The target is a chitin-binding type-3 domain-containing protein from Brevibacterium, possibly just one domain of it. Its site combines a helical face, rich in aromatic and aliphatic side chains, with neighbouring loops.

Target sequence: MDLTGVPREEIDDMIEAAQRELALRQTVDAYREQLAQFQANYRDAIGLVELPEYTTWEKPEYALDAYALGDVVTHSGGFYRSLMPCNLLDPKEAGWRQVNKNGSPRGWVEPVREHDAYRKGEIVVYGGKTYECVGSCVMAPPHPDSEFWKIVDMSDE

Starting binder: SFLKFIEDDDDEEEEEANKELLEKVNSLLKQLKKLVKLFEIYKPYILSESDDDDDDDDEEKKVDIAIVENEEKTLEMYFEDLEKLKKELEKQ

Here is the predicted structure of the unmutated complex.
């Protein structure tokens, strides 16, 4: 789009609108990280109960019972990792990702919404290759040329 | 040993521990208030982004609503539990 001839005041308005949108997006990203940090601070201060690996999911009754980002539970014969902090949801509803008991990566599953998008550090198998997510909220499938996924060699280190 | 020092029946040591806990509770309430302000920005942004997806079915919007309602409920639970604990500690 050519901005030649647009009044300076209109250009200034465009810049302000863009800056407001960027600030809004940064606030949304900050909210998620701050929520996870708050939950960690709460557990540390009020009462830490270290959950055994693969604890059976139970509907949280109190704030201390809410699951944390990365917690792993068993439910209906499967193993699920929490995708969000302060998680009260049933693993069959939302906010969880199925994982293998031994920690091996599972196949890529197409995300439905932002909440189940892949985050930095997640590892999946797709097309016979293992990939690590390097993006922050990735909806796209892995492939060798993706800017959001990198091939991981399990024999490296 | 250090644990024996903690387990003494000294009321002053228990009062000091309760003061430290009350300070932590007040700090957590401060953090929670900031989170509530951020949540007020987060909630309409997430729900608005779902509306931008043209004619997508209601199933995807239902998931976004469930997640937002979950987060709102957890913030309320944290606030209630912290306020209750604060009141108990102030009764010392």
């Amino acid at each position: 789009m050519d901005l030649t001839g647009v009044p300076r005041e209109e250009i200034d308005d465009m810049i302000e609108a863009a800056q407001r949108e960027l600030a809004l997006r940064q606030t949304v990203d900050a909210y998620r990280e701050q929520l996870a940090q708050f939950q960690a601070n709460y557990r540390d201060a009020i009462g830490l109960v270290e959950l055994p690996e693969y604890t059976t999911w139970e509907k949280p009754e109190y704030a201390l019972d809410a699951y944390a980002l990365g917690d792993v539970v068993t439910h209906s014969g499967g193993f699920y990792r929490s995708l969000m902090p302060c998680n009260l949801l049933d693993p069959k509803e939302a906010g969880w990702r199925q994982v293998n008991k031994n920690g091996s990566p599972r196949g890529w599953v197409e995300p439905v919404r932002e909440h189940d998008a892949y985050r930095k550090g997640e590892i999946v198998v797709y097309g016979g290759k293992t990939y690590e997510c390097v993006g922050s909220c990735v909806m796209a499938p892995p492939h060798p040329d993706s800017e959001f996924w990198k091939i991981v060699d399990m024999s490296d280190e | 040993s250090f644990l024996k020092f903690i387990e003494d029946d000294d009321d002053e040591e228990e009062e000091e521990a309760n003061k430290e806990l009350l300070e932590k509770v007040n700090s957590l309430l401060k953090q929670l208030k900031k989170l509530v302000k951020l949540f007020e920005i987060y909630k309409p942004y997430i729900l608005s982004e779902s509306d931008d997806d043209d004619d997508d079915d209601d199933e995807e919007k239902k998931v976004d609503i469930a997640i937002v309602e979950n987060e709102e409920k957890t913030l309320e639970m944290y606030f209630e539990d912290l306020e209750k604990l604060k009141k108990e500690l102030e009764k010392q």

The binder's second helix lies along target Y31 and F38, while its third reaches the loops bearing target L88 and R113. All structures and outcomes here are computed, so experiments might show something different. Each step edits the template, meaning the best design so far.

How should the L28H/I46F variant rank against the starting template in binding the target? Level with it, as predicted. Binder H28 keeps leucine's contacts with target F38, N41 and Y42, trading target I46 for a hydrogen bond to the Y42 backbone. Binder F46 reaches target V28. Neither edit is kept.

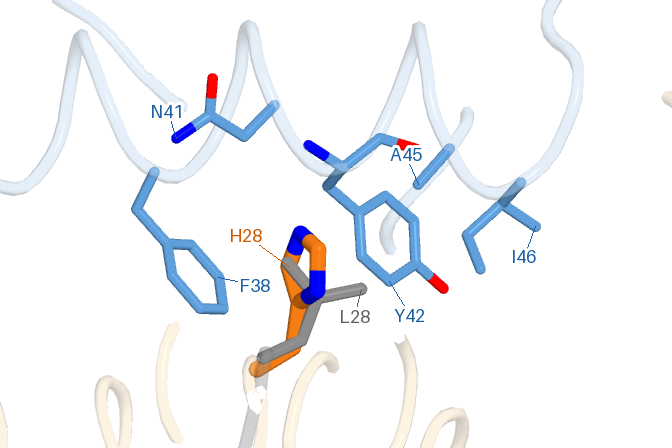
L28H beside target F38, N41, Y42, A45 and I46, with the old side chain gray, the new orange and target residues blue. Throughout, dashed lines are the polar contacts of just the one model drawn; the text follows the consensus of the predictions, so the two can differ.

For binding, is L32K/F39H an upgrade or a downgrade? Neither; it is a predicted sideways move. Lysine at binder position 32 gives up leucine's contact with target F38, while binder H39 stays against target Y31 and adds a hydrogen bond, perhaps compensating. The template stands.

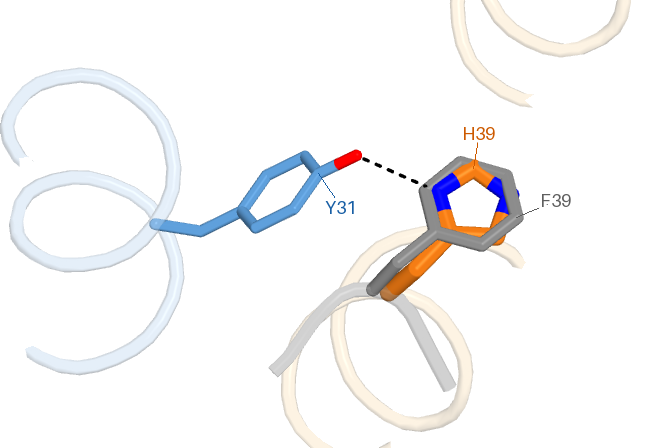
F39H beside target Y31.

What happens to binding when the binder carries L21A/L32R/D56E/A66T? It is predicted to stay level. Binder position 32 again loses target F38, and neither A21 nor E56 makes a lasting contact. Binder T66, larger than alanine, now rests against target L89. These edits are dropped.

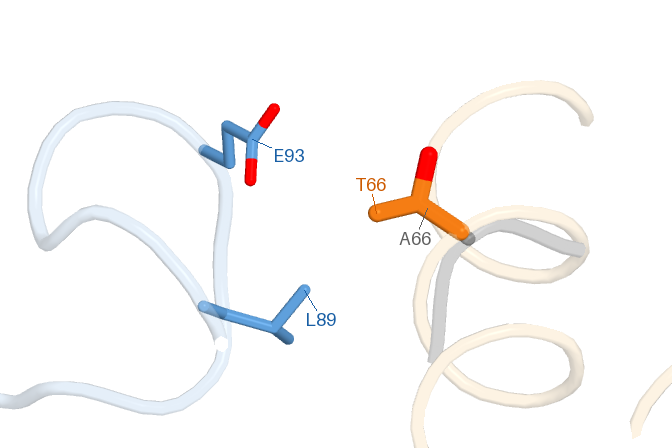
A66T with target L89 and E93.

Where should K24M/F39M rank against the template? Level in predicted binding, so nothing carries forward. Binder M24 touches target A45 as lysine does, and M39 takes over from phenylalanine against target Y31, suggesting that this contact does not require a ring.

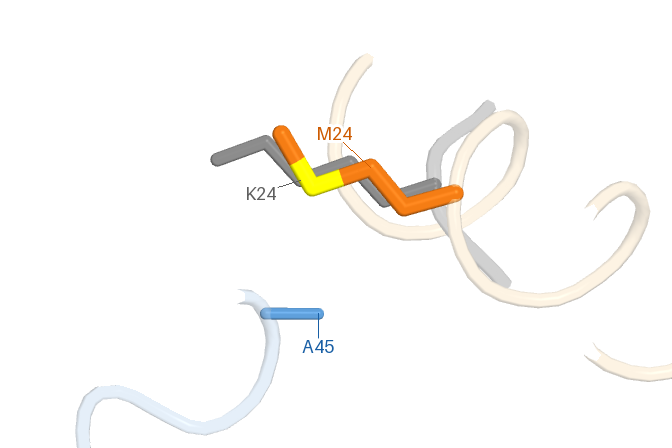
K24M next to target A45.

Is F39Y/D53E an upgrade or a downgrade? Neither, by prediction, and the template stays. Binder Y39 preserves the aromatic contact with target Y31, which also gains a hydrogen bond from binder E71. Position 53, in a binder loop, has no steady partner with either acid.

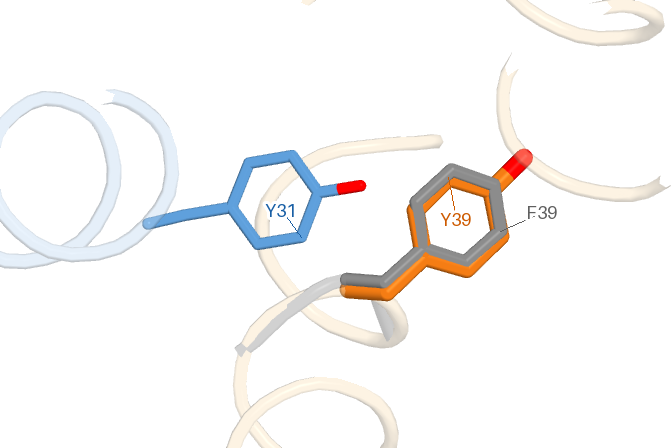
F39Y alongside target Y31.

What happens to binding with L28R/L32T/L38H/L82E? It is predicted to deteriorate sharply, and the edits are discarded. Binder R28 retains only target F38, while T32 and E82 merely graze target F38 and Y42, respectively. Binder H38 exchanges contact with target Y31 for a hydrogen bond to Q34. Stripping several leucines from this oily face probably costs too much, though no single edit can be blamed.

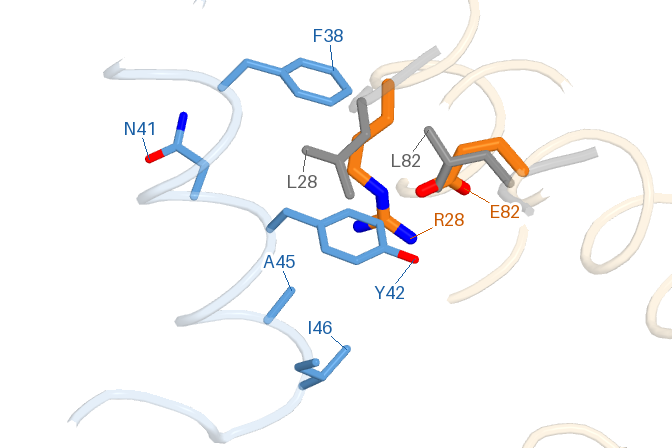
L28R and L82E with target F38, N41, Y42, A45 and I46.

How should I41V/Y78N rank against the template? Above it in predicted binding, so it becomes the new template. Binder V41 keeps target T27 but releases L24. Binder N78 still meets target F38, Y42 and A63, without tyrosine's contact with C86 or hydrogen bond to Q39. Elsewhere, binder E71 hydrogen-bonds to target Y31 and binder L82 reaches target F38. Smaller side chains may let the helices settle better, but the contacts do not clearly explain the gain.

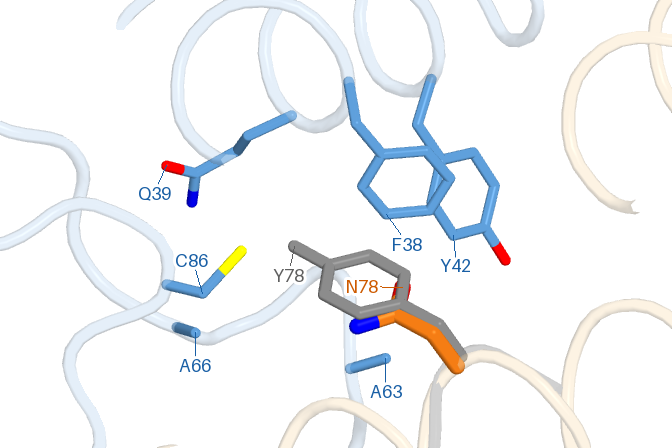
Y78N among target F38, Q39, Y42, A63, A66 and C86.

Is V41I/T74I an upgrade or a downgrade? It is a computed sideways move and is not kept. Binder I74 extends threonine's contact with target C86 to A63 and L88, while position 41 stays on target T27. Restoring isoleucine there without evident cost hints that Y78N matters more in the previous step, although T74I could mask a loss.

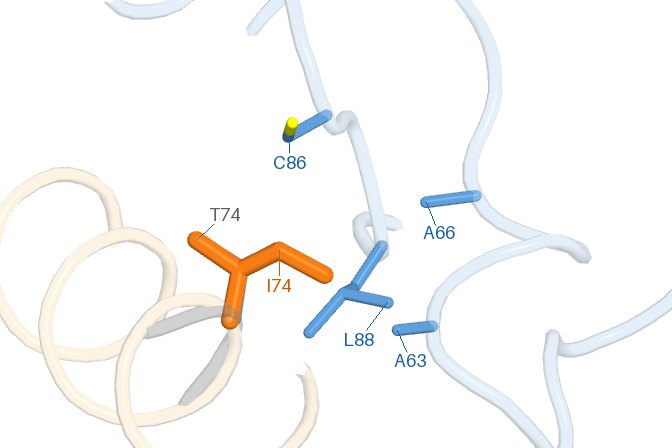
T74I with target A63, A66, C86 and L88.

What becomes of binding with Y42V/S50I/E60A/I67D? It is expected to stay level, leaving the template unchanged. Binder V42 still covers target V28 and Y31 and adds T27, while binder I50 finds no steady partner. Binder positions 60 and 64 lose their salt bridges to target R113, but D67 forms one with target R119 in place of touching H115, possibly offsetting the loss.

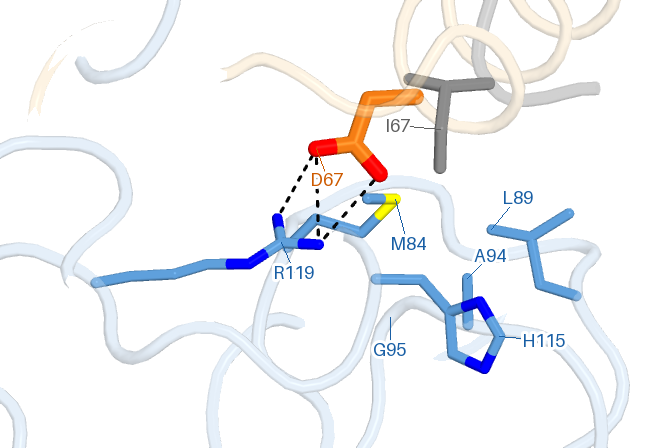
I67D amid target M84, L89, A94, G95, H115 and R119.

Where should F39I/D81E rank against the template? Level in modelled binding, so it is set aside. Binder I39 maintains the contact with target Y31. The longer binder E81 keeps aspartate's hydrogen bond to the target A63 backbone and also leans on Y62 and A63, with no clear net benefit.

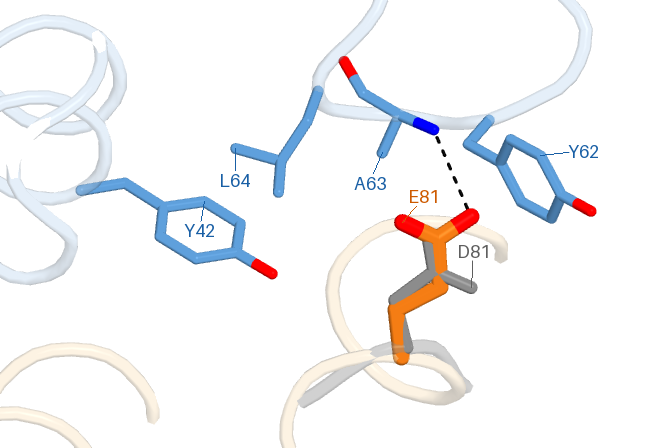
D81E near target Y42, Y62, A63 and L64.

For binding, is L35I/F39W/E60A/D81E an upgrade or a downgrade? A predicted upgrade, and all four edits enter the template. Like leucine, binder I35 nestles among target Y31, Q34, L35 and F38, and binder W39 stays on target Y31. Binder A60 gives up the salt bridge to target R113, while E81 again adds contact with target Y62 and A63. Since E60A and D81E also occur in level variants, a closer hydrophobic fit around target Y31 is plausible, but no edit is tested alone.

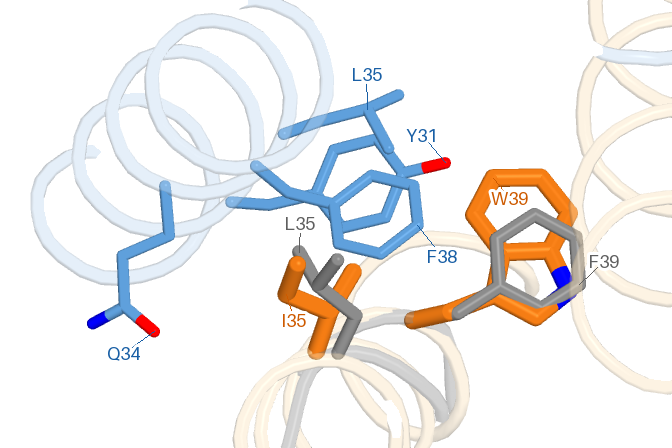
L35I and F39W with target Y31, Q34, L35 and F38.

What happens when the binder carries F2Y/K34R/Y42P/E81Q? Predicted binding deteriorates, so the template holds. Binder P42 loses tyrosine's contacts with target V28 and Y31, and proline, lacking a backbone amide hydrogen, may disturb the helix. Binder Q81 hydrogen-bonds to the backbone of target A63 and L64, while binder Y2 and R34 make no lasting contact. Proline is the likeliest cause, though unproven.

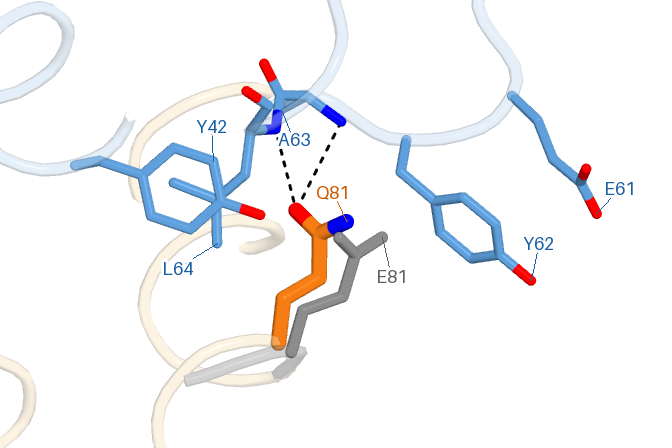
E81Q near target Y42, E61, Y62, A63 and L64.

How should L29R/V63I/I67E/K73E rank against the template? Far below it in predicted binding, and it is dropped. In the template, binder V63 touches target H115, I67 meets target M84 and H115, K73 lies against target L88, and L29 has no steady partner. The variant cannot be placed reliably, so its contacts are unknown. Added acids may suit these loops poorly, yet the earlier level result with I67D cautions against blaming charge at 67 alone.

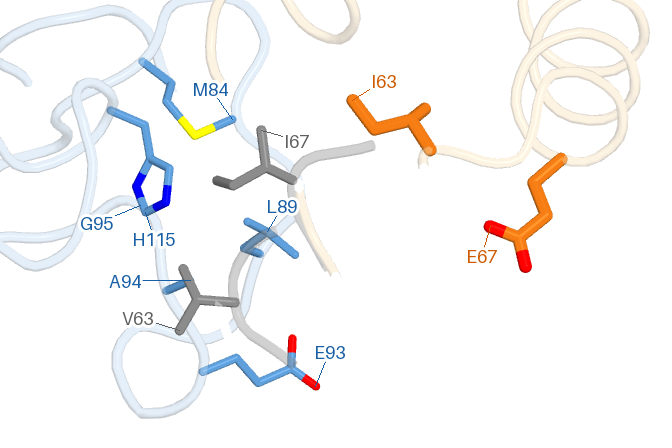
I67E and V63I, laid onto the template's pose, with target M84, L89, E93, A94, G95 and H115.

Is N26K/D51A an upgrade or a downgrade? Neither in predicted binding, and it is not adopted. Both binder positions lack steady target contacts before and after. Target R113 simply switches its salt bridge from binder E49 to D53.

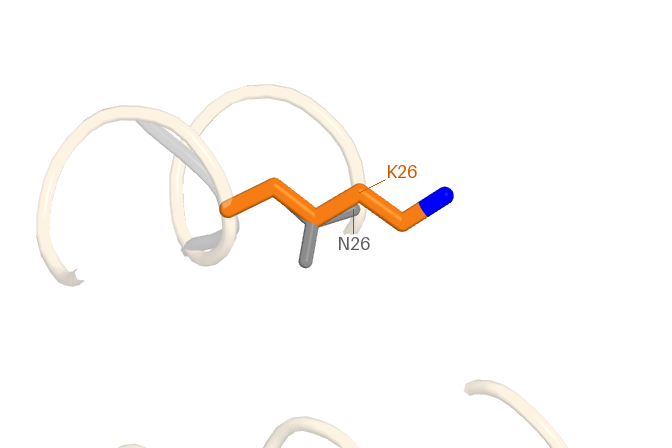
N26K, with no target residue near enough to draw.

What happens to binding with Q31F/M77F? It is predicted to stay level, and the template remains. Binder F31 keeps target F38, exchanging glutamine's hydrogen bond to N41 for contacts with Q34 and Q37. Binder F77 meets target Y62, A63 and L88 just as methionine does, so the rings appear to be tolerated.

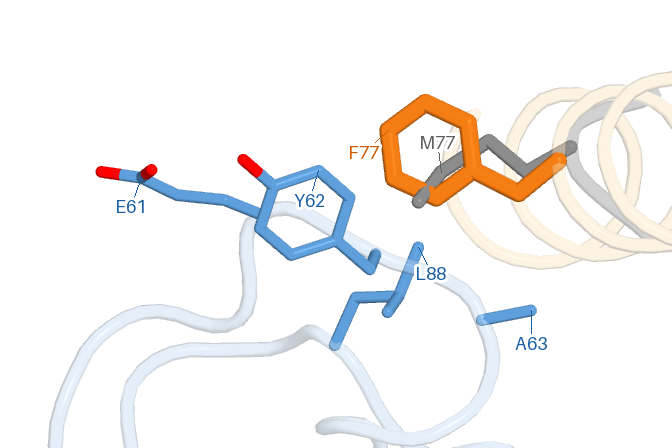
M77F beside target E61, Y62, A63 and L88.

The best design overall carries L35I/F39W/I41V/E60A/Y78N/D81E and is predicted to bind better than the start, with a confidently modelled interface.

Final binder: SFLKFIEDDDDEEEEEANKELLEKVNSLLKQLKKIVKLWEVYKPYILSESDDDDDDDDEAKKVDIAIVENEEKTLEMNFEELEKLKKELEKQ

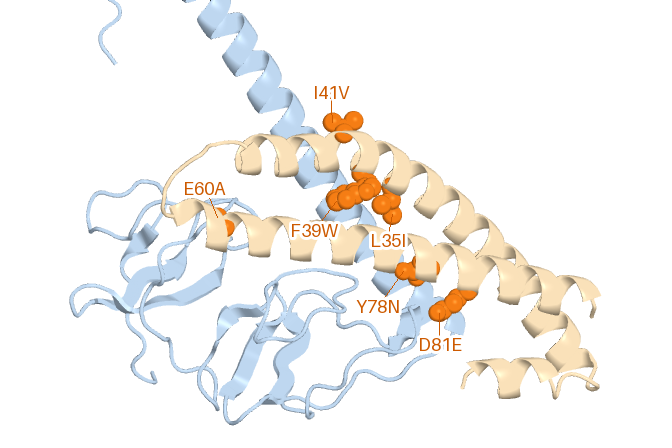
The final complex, with the target pale blue, the binder pale orange and side chains that differ from the start as orange spheres.

The predictions favor an unbroken helix with a hydrophobic stripe at binder positions 28, 32, 35, 38, 39 and 42, covering the face around target Y31 and F38, supported by binder L82. Isoleucine at 35 and tryptophan at 39 belong to the best combination, though 39 accepts varied side chains. On the third helix, they favor a combination with compact N78 and with E81 reaching the target A63 backbone, while binder V63, I67, N70, K73, T74 and M77 line the loops. Binder E49 and D64 pair with target R113, whose salt bridge to position 60 appears dispensable. Extra contacts alone do not ensure a gain. The predictions argue against making several interface leucines polar together and, less certainly, against proline in the second helix or paired acids at binder positions 67 and 73.